# A nanobody against an HxlR-family regulator, substitution by substitution

The surface covered by this nanobody was a patch of helix, strand and connecting loop on an HxlR-family transcriptional regulator from Dyella, with exposed leucines and methionines lying beside polar side chains. All structures and binding outcomes here were computed, not measured.

Target sequence: MIQDEATTYVCPVELALQAIVGKWKPAILWELTAGARRFSELQSALPGIAHKVLSQQLAQLQRDGMVMRSEPASDAPPGYMLTLLGGTLRPALDALAQWGKAHGDRVSANAQEMNRHR

Starting nanobody: QVQLQESGGGLVQAGGSLRLSCAASGYSVSKLDHGWYRQAPGKEREFVAAIFSSGSTHYADSVKGRFTISRDNAKNTVYLQMNSLKPEDTAVYYCAADLEIDGETTMYWGQGTQVTVSS

Predicted structure:
Amino acid sequence: MIQDEATTYVCPVELALQAIVGKWKPAILWELTAGARRFSELQSALPGIAHKVLSQQLAQLQRDGMVMRSEPASDAPPGYMLTLLGGTLRPALDALAQWGKAHGDRVSANAQEMNRHR
Amino acid sequence: QVQLQESGGGLVQAGGSLRLSCAASGYSVSKLDHGWYRQAPGKEREFVAAIFSSGSTHYADSVKGRFTISRDNAKNTVYLQMNSLKPEDTAVYYCAADLEIDGETTMYWGQGTQVTVSS
Repeated sequence: MIQDEATTYVCPVELALQAIVGKWKPAILWELTAGARRFSELQSALPGIAHKVLSQQLAQLQRDGMVMRSEPASDAPPGYMLTLLGGTLRPALDALAQWGKAHGDRVSANAQEMNRHR
Repeated sequence: QVQLQESGGGLVQAGGSLRLSCAASGYSVSKLDHGWYRQAPGKEREFVAAIFSSGSTHYADSVKGRFTISRDNAKNTVYLQMNSLKPEDTAVYYCAADLEIDGETTMYWGQGTQVTVSS
């Protein structure tokens, strides 16, 4: 794929995808729609993610303005939570999750067949 | 510079109404996203409602149809109108604003205001 530097194209779907594209970003965001989570809780909810990968993904989501550290006024264990903006992704993430549950196995099988390098 | 001050909390009977105010200073409320969160004793702080700089709003399922978030830009104040209150709405309510500093979002919080709903 060639990235066109002169593009003025503005697709609303592409804009939304910029906030969530990545191997782990959608899963992290979706987990956080249920509430704040500590790092260890996120790692447990995402089997197979390495500690340093989760740390890097969380840092990226923080820079994207989707996730922040949860810093309570008085105490509380620190964790990660969605920003106000990040929280509005919930209906879209729910729809993607429903689609993935219904069709994900077929999509995975097609992708593996296209990657014929055994 | 960003400061948020909640007011309007108190004791109210179930089925009653209460309006919380969040007076902002340091910038215009029209420029940032604002929200209300609440924390009951022994529980984690939970999202209640948000109003974005665009004017769009978002609500937790538990309060939809009963609570309304709004703002008055001239008074630089965000409001939470709470109707049909239930004992489970009892909590300290916090006003919050998302502010970007050095490329990272930070949430600024008010001090909280107690809402107690008696049965």

Numbering runs sequentially along each chain and follows no antibody scheme. Each trial was made from, and compared with, the best design so far, called the parent.

## Trial 1: G35E and F52A

In the starting binder, G35 of CDR1 grazed target L84, while F52 of CDR2 lay across target L84, L85 and T88. With G35E and F52A, the predicted hold on the target was far looser.

The variant could not be placed with confidence. Crowding a charge against a leucine and removing an aromatic ring could each have done harm, but their effects were not separated. The starting design remained the parent.

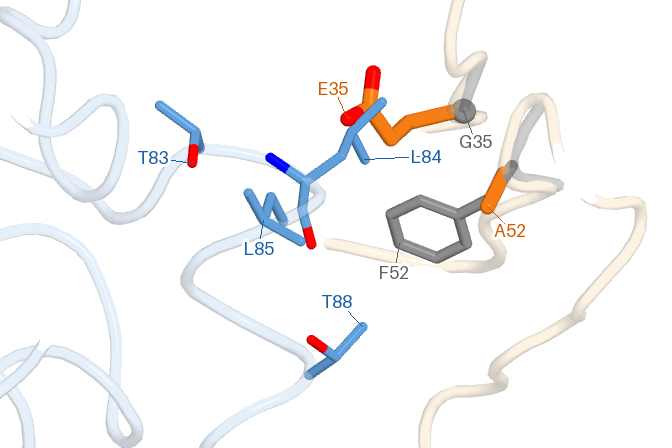
G35E and F52A laid onto the parent's pose, with old side chains in gray, new ones in orange, and target T83, L84, L85 and T88 in blue. In every panel, a dashed line is a polar contact in that particular model; only those that persist from model to model count as bonds in the text.

## Trial 2: E100F

Binder E100, in CDR3, had no steady partner on the target. When E100F was introduced, the computed verdict for binding was improvement.

The ring settled against target R63, D64 and G65, and the pose shifted. Binder T105 gained target M68, and binder M107 reached target M81 as binder Y37 left it. The gain probably came from engaging a new patch, from removing an acid near target D64, or both. This variant became the parent.

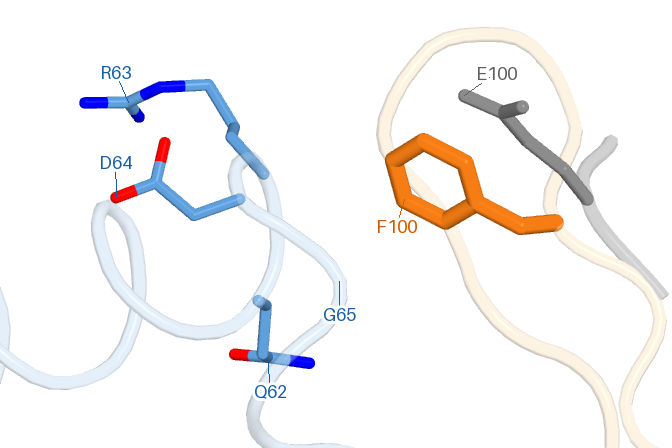
E100F beside target Q62, R63, D64 and G65.

## Trial 3: H34V and F100R

Binder H34, in CDR1, only brushed target L84, and binder F100 rested on target R63, D64 and G65. The variant carrying H34V and F100R was predicted to bind more strongly than the parent.

V34 stayed as marginal as the histidine, whereas R100 hydrogen-bonded to the backbone of target Q62 and R63. Arginine suits the exposed carbonyls near a helix end, although the valine may also have contributed. Both substitutions were carried forward.

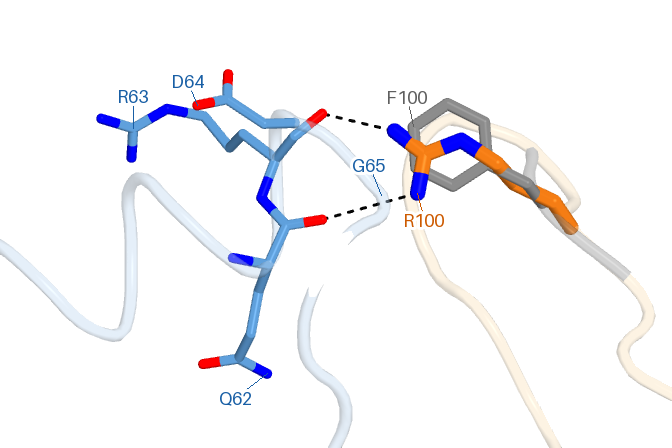
F100R with target Q62, R63, D64 and G65.

## Trial 4: D33L

Binder D33, in CDR1, sat against target L84. In the prediction, D33L appeared to compromise binding severely.

The leucine touched target L84 and L85, but the pose moved. Binder Y37 and D98 gained hydrogen bonds to the backbone of target T83 and L85, respectively, and binder E44 met the target's G35. Meanwhile binder F52 left target L84, binder R100 lost its bond to target Q62, and binder T105 left target M68. The aspartate may have helped set an orientation that the new contacts could not make up for. It was retained.

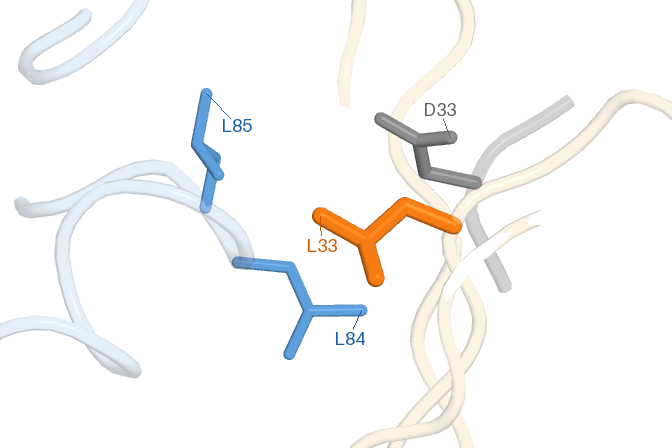
D33L next to target L84 and L85.

## Trial 5: F52V and T105Y

Binder F52 covered target L84, L85 and T88, and T105 in CDR3 touched target M68 and T83. After F52V and T105Y, the modelled grip was neither appreciably tighter nor looser.

The valine scarcely reached the ring's former partners, while the tyrosine kept the threonine's and added target G65. Binder Y37 picked up target M81, and binder D98 target M68. A loss at one site may have offset a gain at the other, or neither mattered much. The parent stood.

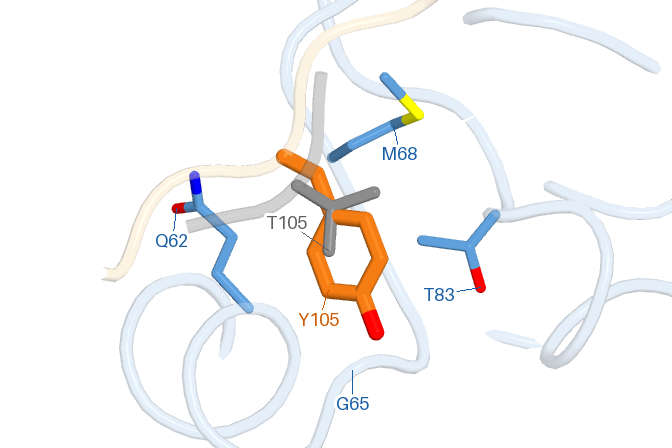
T105Y among target Q62, G65, M68 and T83.

## Trial 6: H58S

Binder H58, in CDR2, leaned on target T88. With H58S introduced, the predicted verdict for binding was essentially no change.

The serine hardly reached the threonine, which suggested that this contact contributed little. The substitution was not kept.

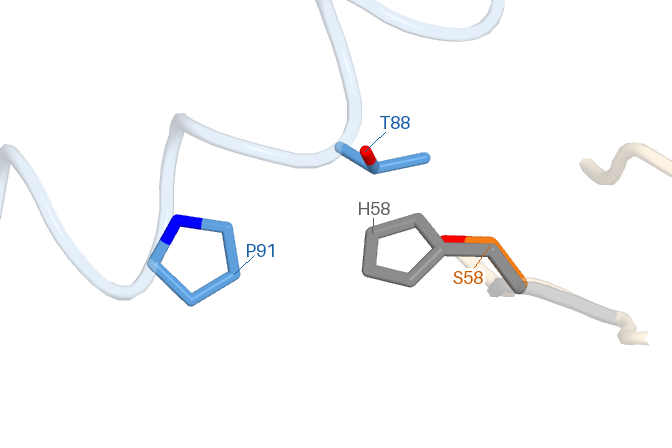
H58S near target T88 and P91.

## Trial 7: A50R

Binder A50, in CDR2, made only glancing contact with target L84. The A50R variant was computed to be a weaker binder than the parent.

The arginine hydrogen-bonded to the backbone of target L84 and lay along L84, G87 and T88. However, the binder's framework F47 lost target L84, and its H58 lost target T88. The long, charged side chain seemed to gain its contacts at its neighbours' expense, and alanine stayed.

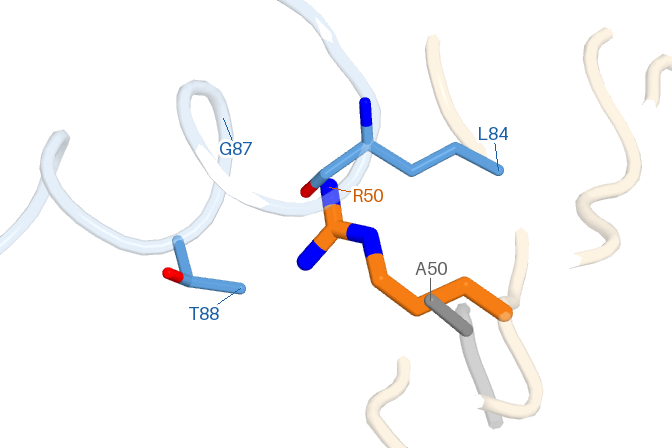
A50R with target L84, G87 and T88.

## Trial 8: D33W

This substitution put tryptophan in place of binder D33, which adjoined target L84. By the calculation, D33W appeared to undermine binding badly.

No reliable pose emerged, leaving no new contacts to interpret. Taken with D33L, the result suggested that larger hydrophobic residues fitted this position poorly. The parent was unchanged.

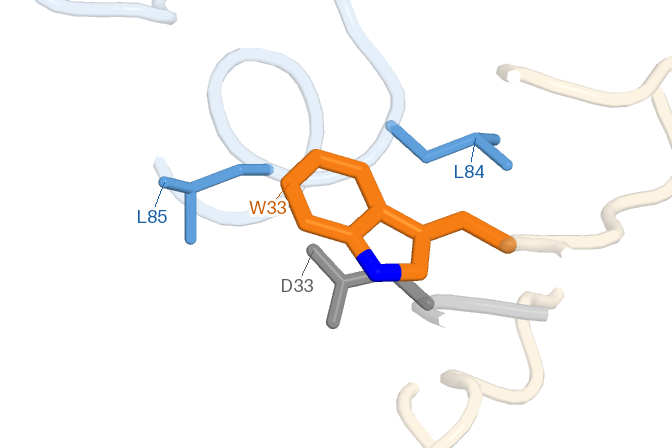
D33W beside target L84 and L85.

## Trial 9: F52L and M107R

Binder F52 contacted target L84, L85 and T88, while M107 in CDR3 lay on the target's strand residues M68 and M81. The change to F52L and M107R tightened the predicted hold.

L52 kept target L84 and T88 but let go of L85, and R107 kept both methionines. Leucine preserves a hydrophobic surface, and arginine can lay its aliphatic stem on methionine while its charge stays solvated. Still, the contacts did not explain the gain, and neither substitution was tested alone. Both passed into the new parent.

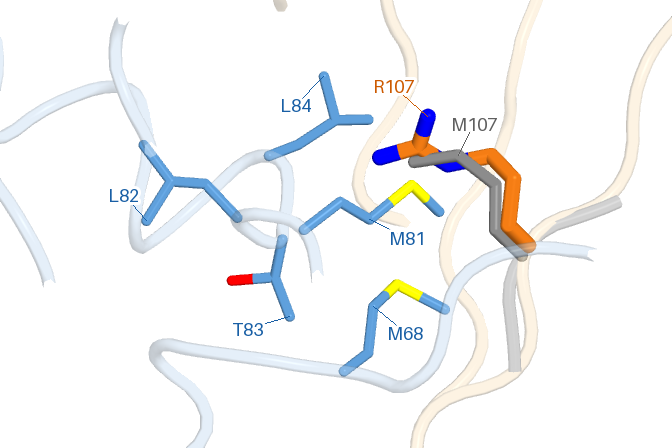
M107R with target M68, M81, L82, T83 and L84.

## Trial 10: R100L

Binder R100 was hydrogen-bonded to the backbone of target Q62 and R63. When R100L went in, the verdict for modelled binding was no real change.

The leucine gave up those bonds and rested against target G65. Apparently nonpolar contact could serve about as well here, consistent with phenylalanine's earlier advantage over glutamate. Arginine remained in the parent.

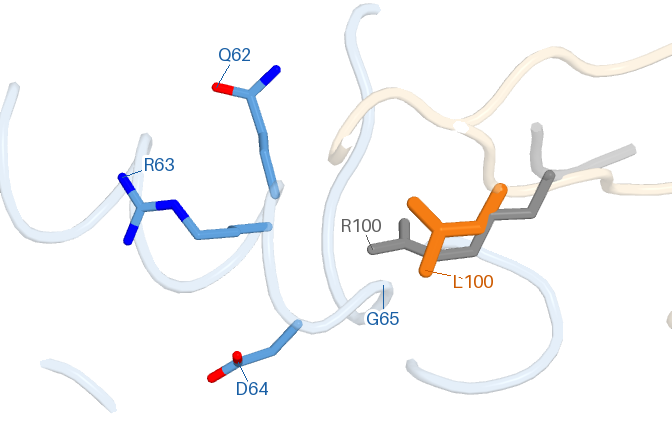
R100L alongside target Q62, R63, D64 and G65.

## Trial 11: G35M

Binder G35 lay just within reach of target L84. The G35M variant was predicted to bind more weakly than the parent.

The methionine pressed against target L84, as did binder A50, but binder Y37 and D98 lost their packing against it. Glycine probably left room for the target leucine to seat among these residues. That reading also fitted the earlier variant containing G35E. Glycine was kept.

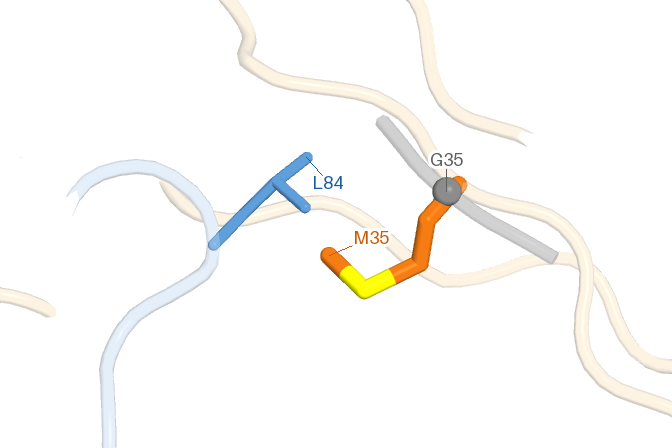
G35M next to target L84.

## Trial 12: D98L and R107K

Binder D98, in CDR3, touched target L84 and hydrogen-bonded to its backbone, and binder R107 covered target M68 and M81. Together, D98L and R107K appeared to compromise predicted binding heavily.

The complex had no dependable pose. Suspicion fell on D98L, since a leucine side chain cannot hydrogen-bond and lysine for arginine is conservative, but the pairing left that unproven. Neither was adopted.

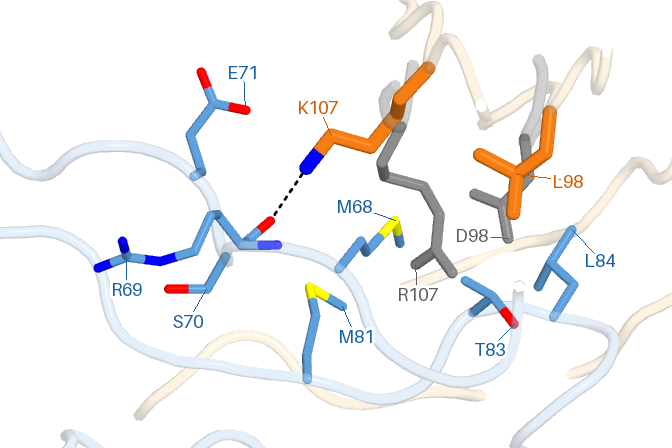
D98L and R107K with target M68, E71, M81, T83 and L84.

## Trial 13: G103R and R107Y

In the binder's CDR3, G103 skimmed target Q62 and R107 rested on target M68 and M81. Once G103R and R107Y were introduced, the computed verdict for binding was impairment.

R103 found no lasting partner, and Y107 touched target M68 and T83 in a shifted pose. Binder Y37 gained target M68 and M81 and a hydrogen bond to the backbone of target L82. In exchange, binder L52 lost target L84, and binder T105 lost target M68 and T83. Either a less flexible loop or the new ring might have driven the rearrangement. The parent stood.

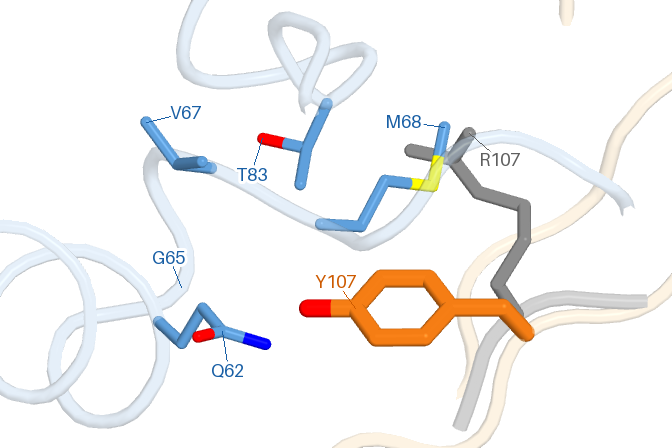
R107Y, with the parent laid onto the new pose, near target Q62, G65, V67, M68 and T83.

## Trial 14: L52H

Binder L52 sat against target L84 and T88. The L52H variant was a weaker binder than the parent in the prediction.

Histidine touched the same residues, so the contacts alone did not account for the loss. Its polar ring was probably a poorer match for the target leucine and costlier to remove from water. L52 was retained.

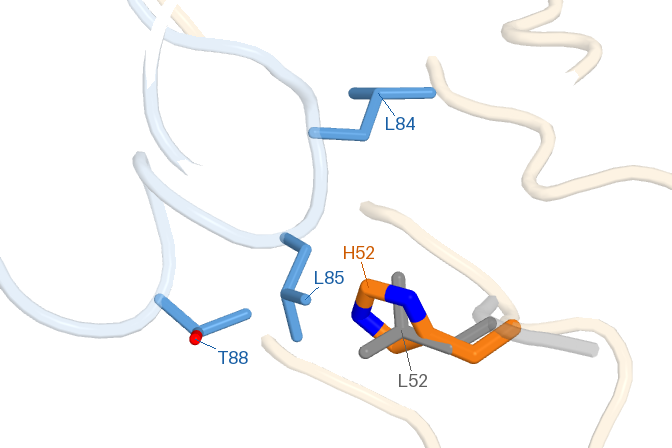
L52H with target L84, L85 and T88.

## Trial 15: H58N and R107W

Binder H58 touched target T88, and binder R107 spanned target M68 and M81. With H58N and R107W, the computed hold on the target was looser.

N58 kept target T88 and hydrogen-bonded to the backbone of target G87, while W107 added target L84 to the methionines. Binder Y37, L52 and W109 gained target M81, L85 and E71, respectively, and binder T105 lost target T83. These mostly added contacts did not explain the decline. Since position 58 had tolerated serine, the bulky tryptophan was the likelier cause, though it was not isolated. Both were set aside.

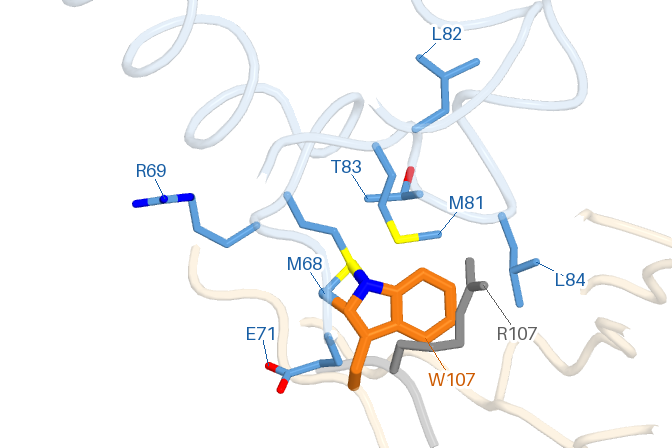
R107W among target M68, E71, M81, T83 and L84.

## Trial 16: D33G and D98Y

Binder D33 and D98 both touched target L84, with D98 also bonded to its backbone. In the model, D33G with D98Y appeared to weaken binding drastically.

No trustworthy placement was found. Glycine removed one side chain beside the target leucine, and tyrosine replaced a compact hydrogen-bond acceptor with a large ring, so either could have disrupted the site. Both aspartates stayed.

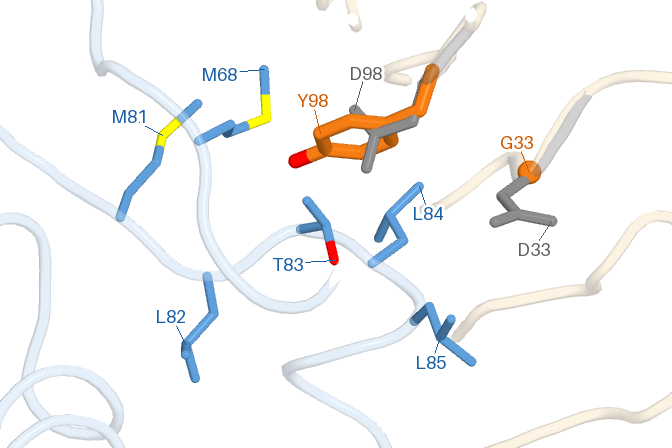
D33G and D98Y laid onto the parent's pose, with target M68, M81, T83, L84 and L85.

## Trial 17: V29I and T106Y

Binder V29, in CDR1, made no consistent target contact, and T106, in CDR3, only grazed target M68. After V29I and T106Y, the predicted grip was about the same.

I29 still had no steady partner, and Y106 still only brushed the methionine. Both positions probably lay too far to the side to matter, and neither substitution was carried forward.

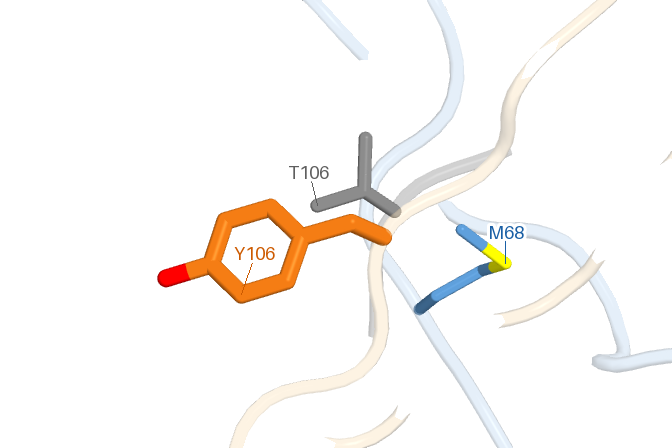
T106Y near target M68.

## The resulting design

The best design overall came from trial 9 and was predicted to bind far better than the start, from which it differed by H34V, F52L, E100R and M107R. Its interface was modelled with confidence.

Final nanobody: QVQLQESGGGLVQAGGSLRLSCAASGYSVSKLDVGWYRQAPGKEREFVAAILSSGSTHYADSVKGRFTISRDNAKNTVYLQMNSLKPEDTAVYYCAADLRIDGETTRYWGQGTQVTVSS

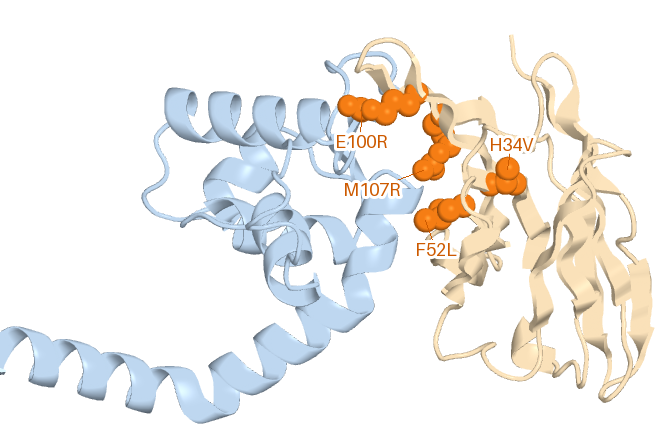
The whole final complex, with the target in pale blue, the binder in pale orange, and the side chains that differ from the start as orange spheres.

## What this target wants from a binder

The predictions favored a binder built around target L84, enclosed by binder D33, Y37, L52 and D98, with D98 hydrogen-bonded to its backbone. They favored keeping both aspartates, since every variant lacking either fared far worse, although D98 was never changed alone. Nearby, they preferred small residues at binder positions 35 and 50 and a hydrophobic one, such as leucine, at 52.

Along CDR3, they favored a residue at 100 that reached target Q62 to G65, with arginine and leucine serving about equally. Binder T105 and R107 covered target M68, M81 and T83, though the evidence at both positions came only from paired substitutions. Binder positions 29, 58 and 106 showed some tolerance.

The predictions argued against glutamate at binder position 100, histidine at 52, bulk at 33, 35 or 50 and, less certainly, aromatic rings at 107. Extra contacts were no guarantee of stronger predicted binding, especially when they displaced the residues already seated around target L84.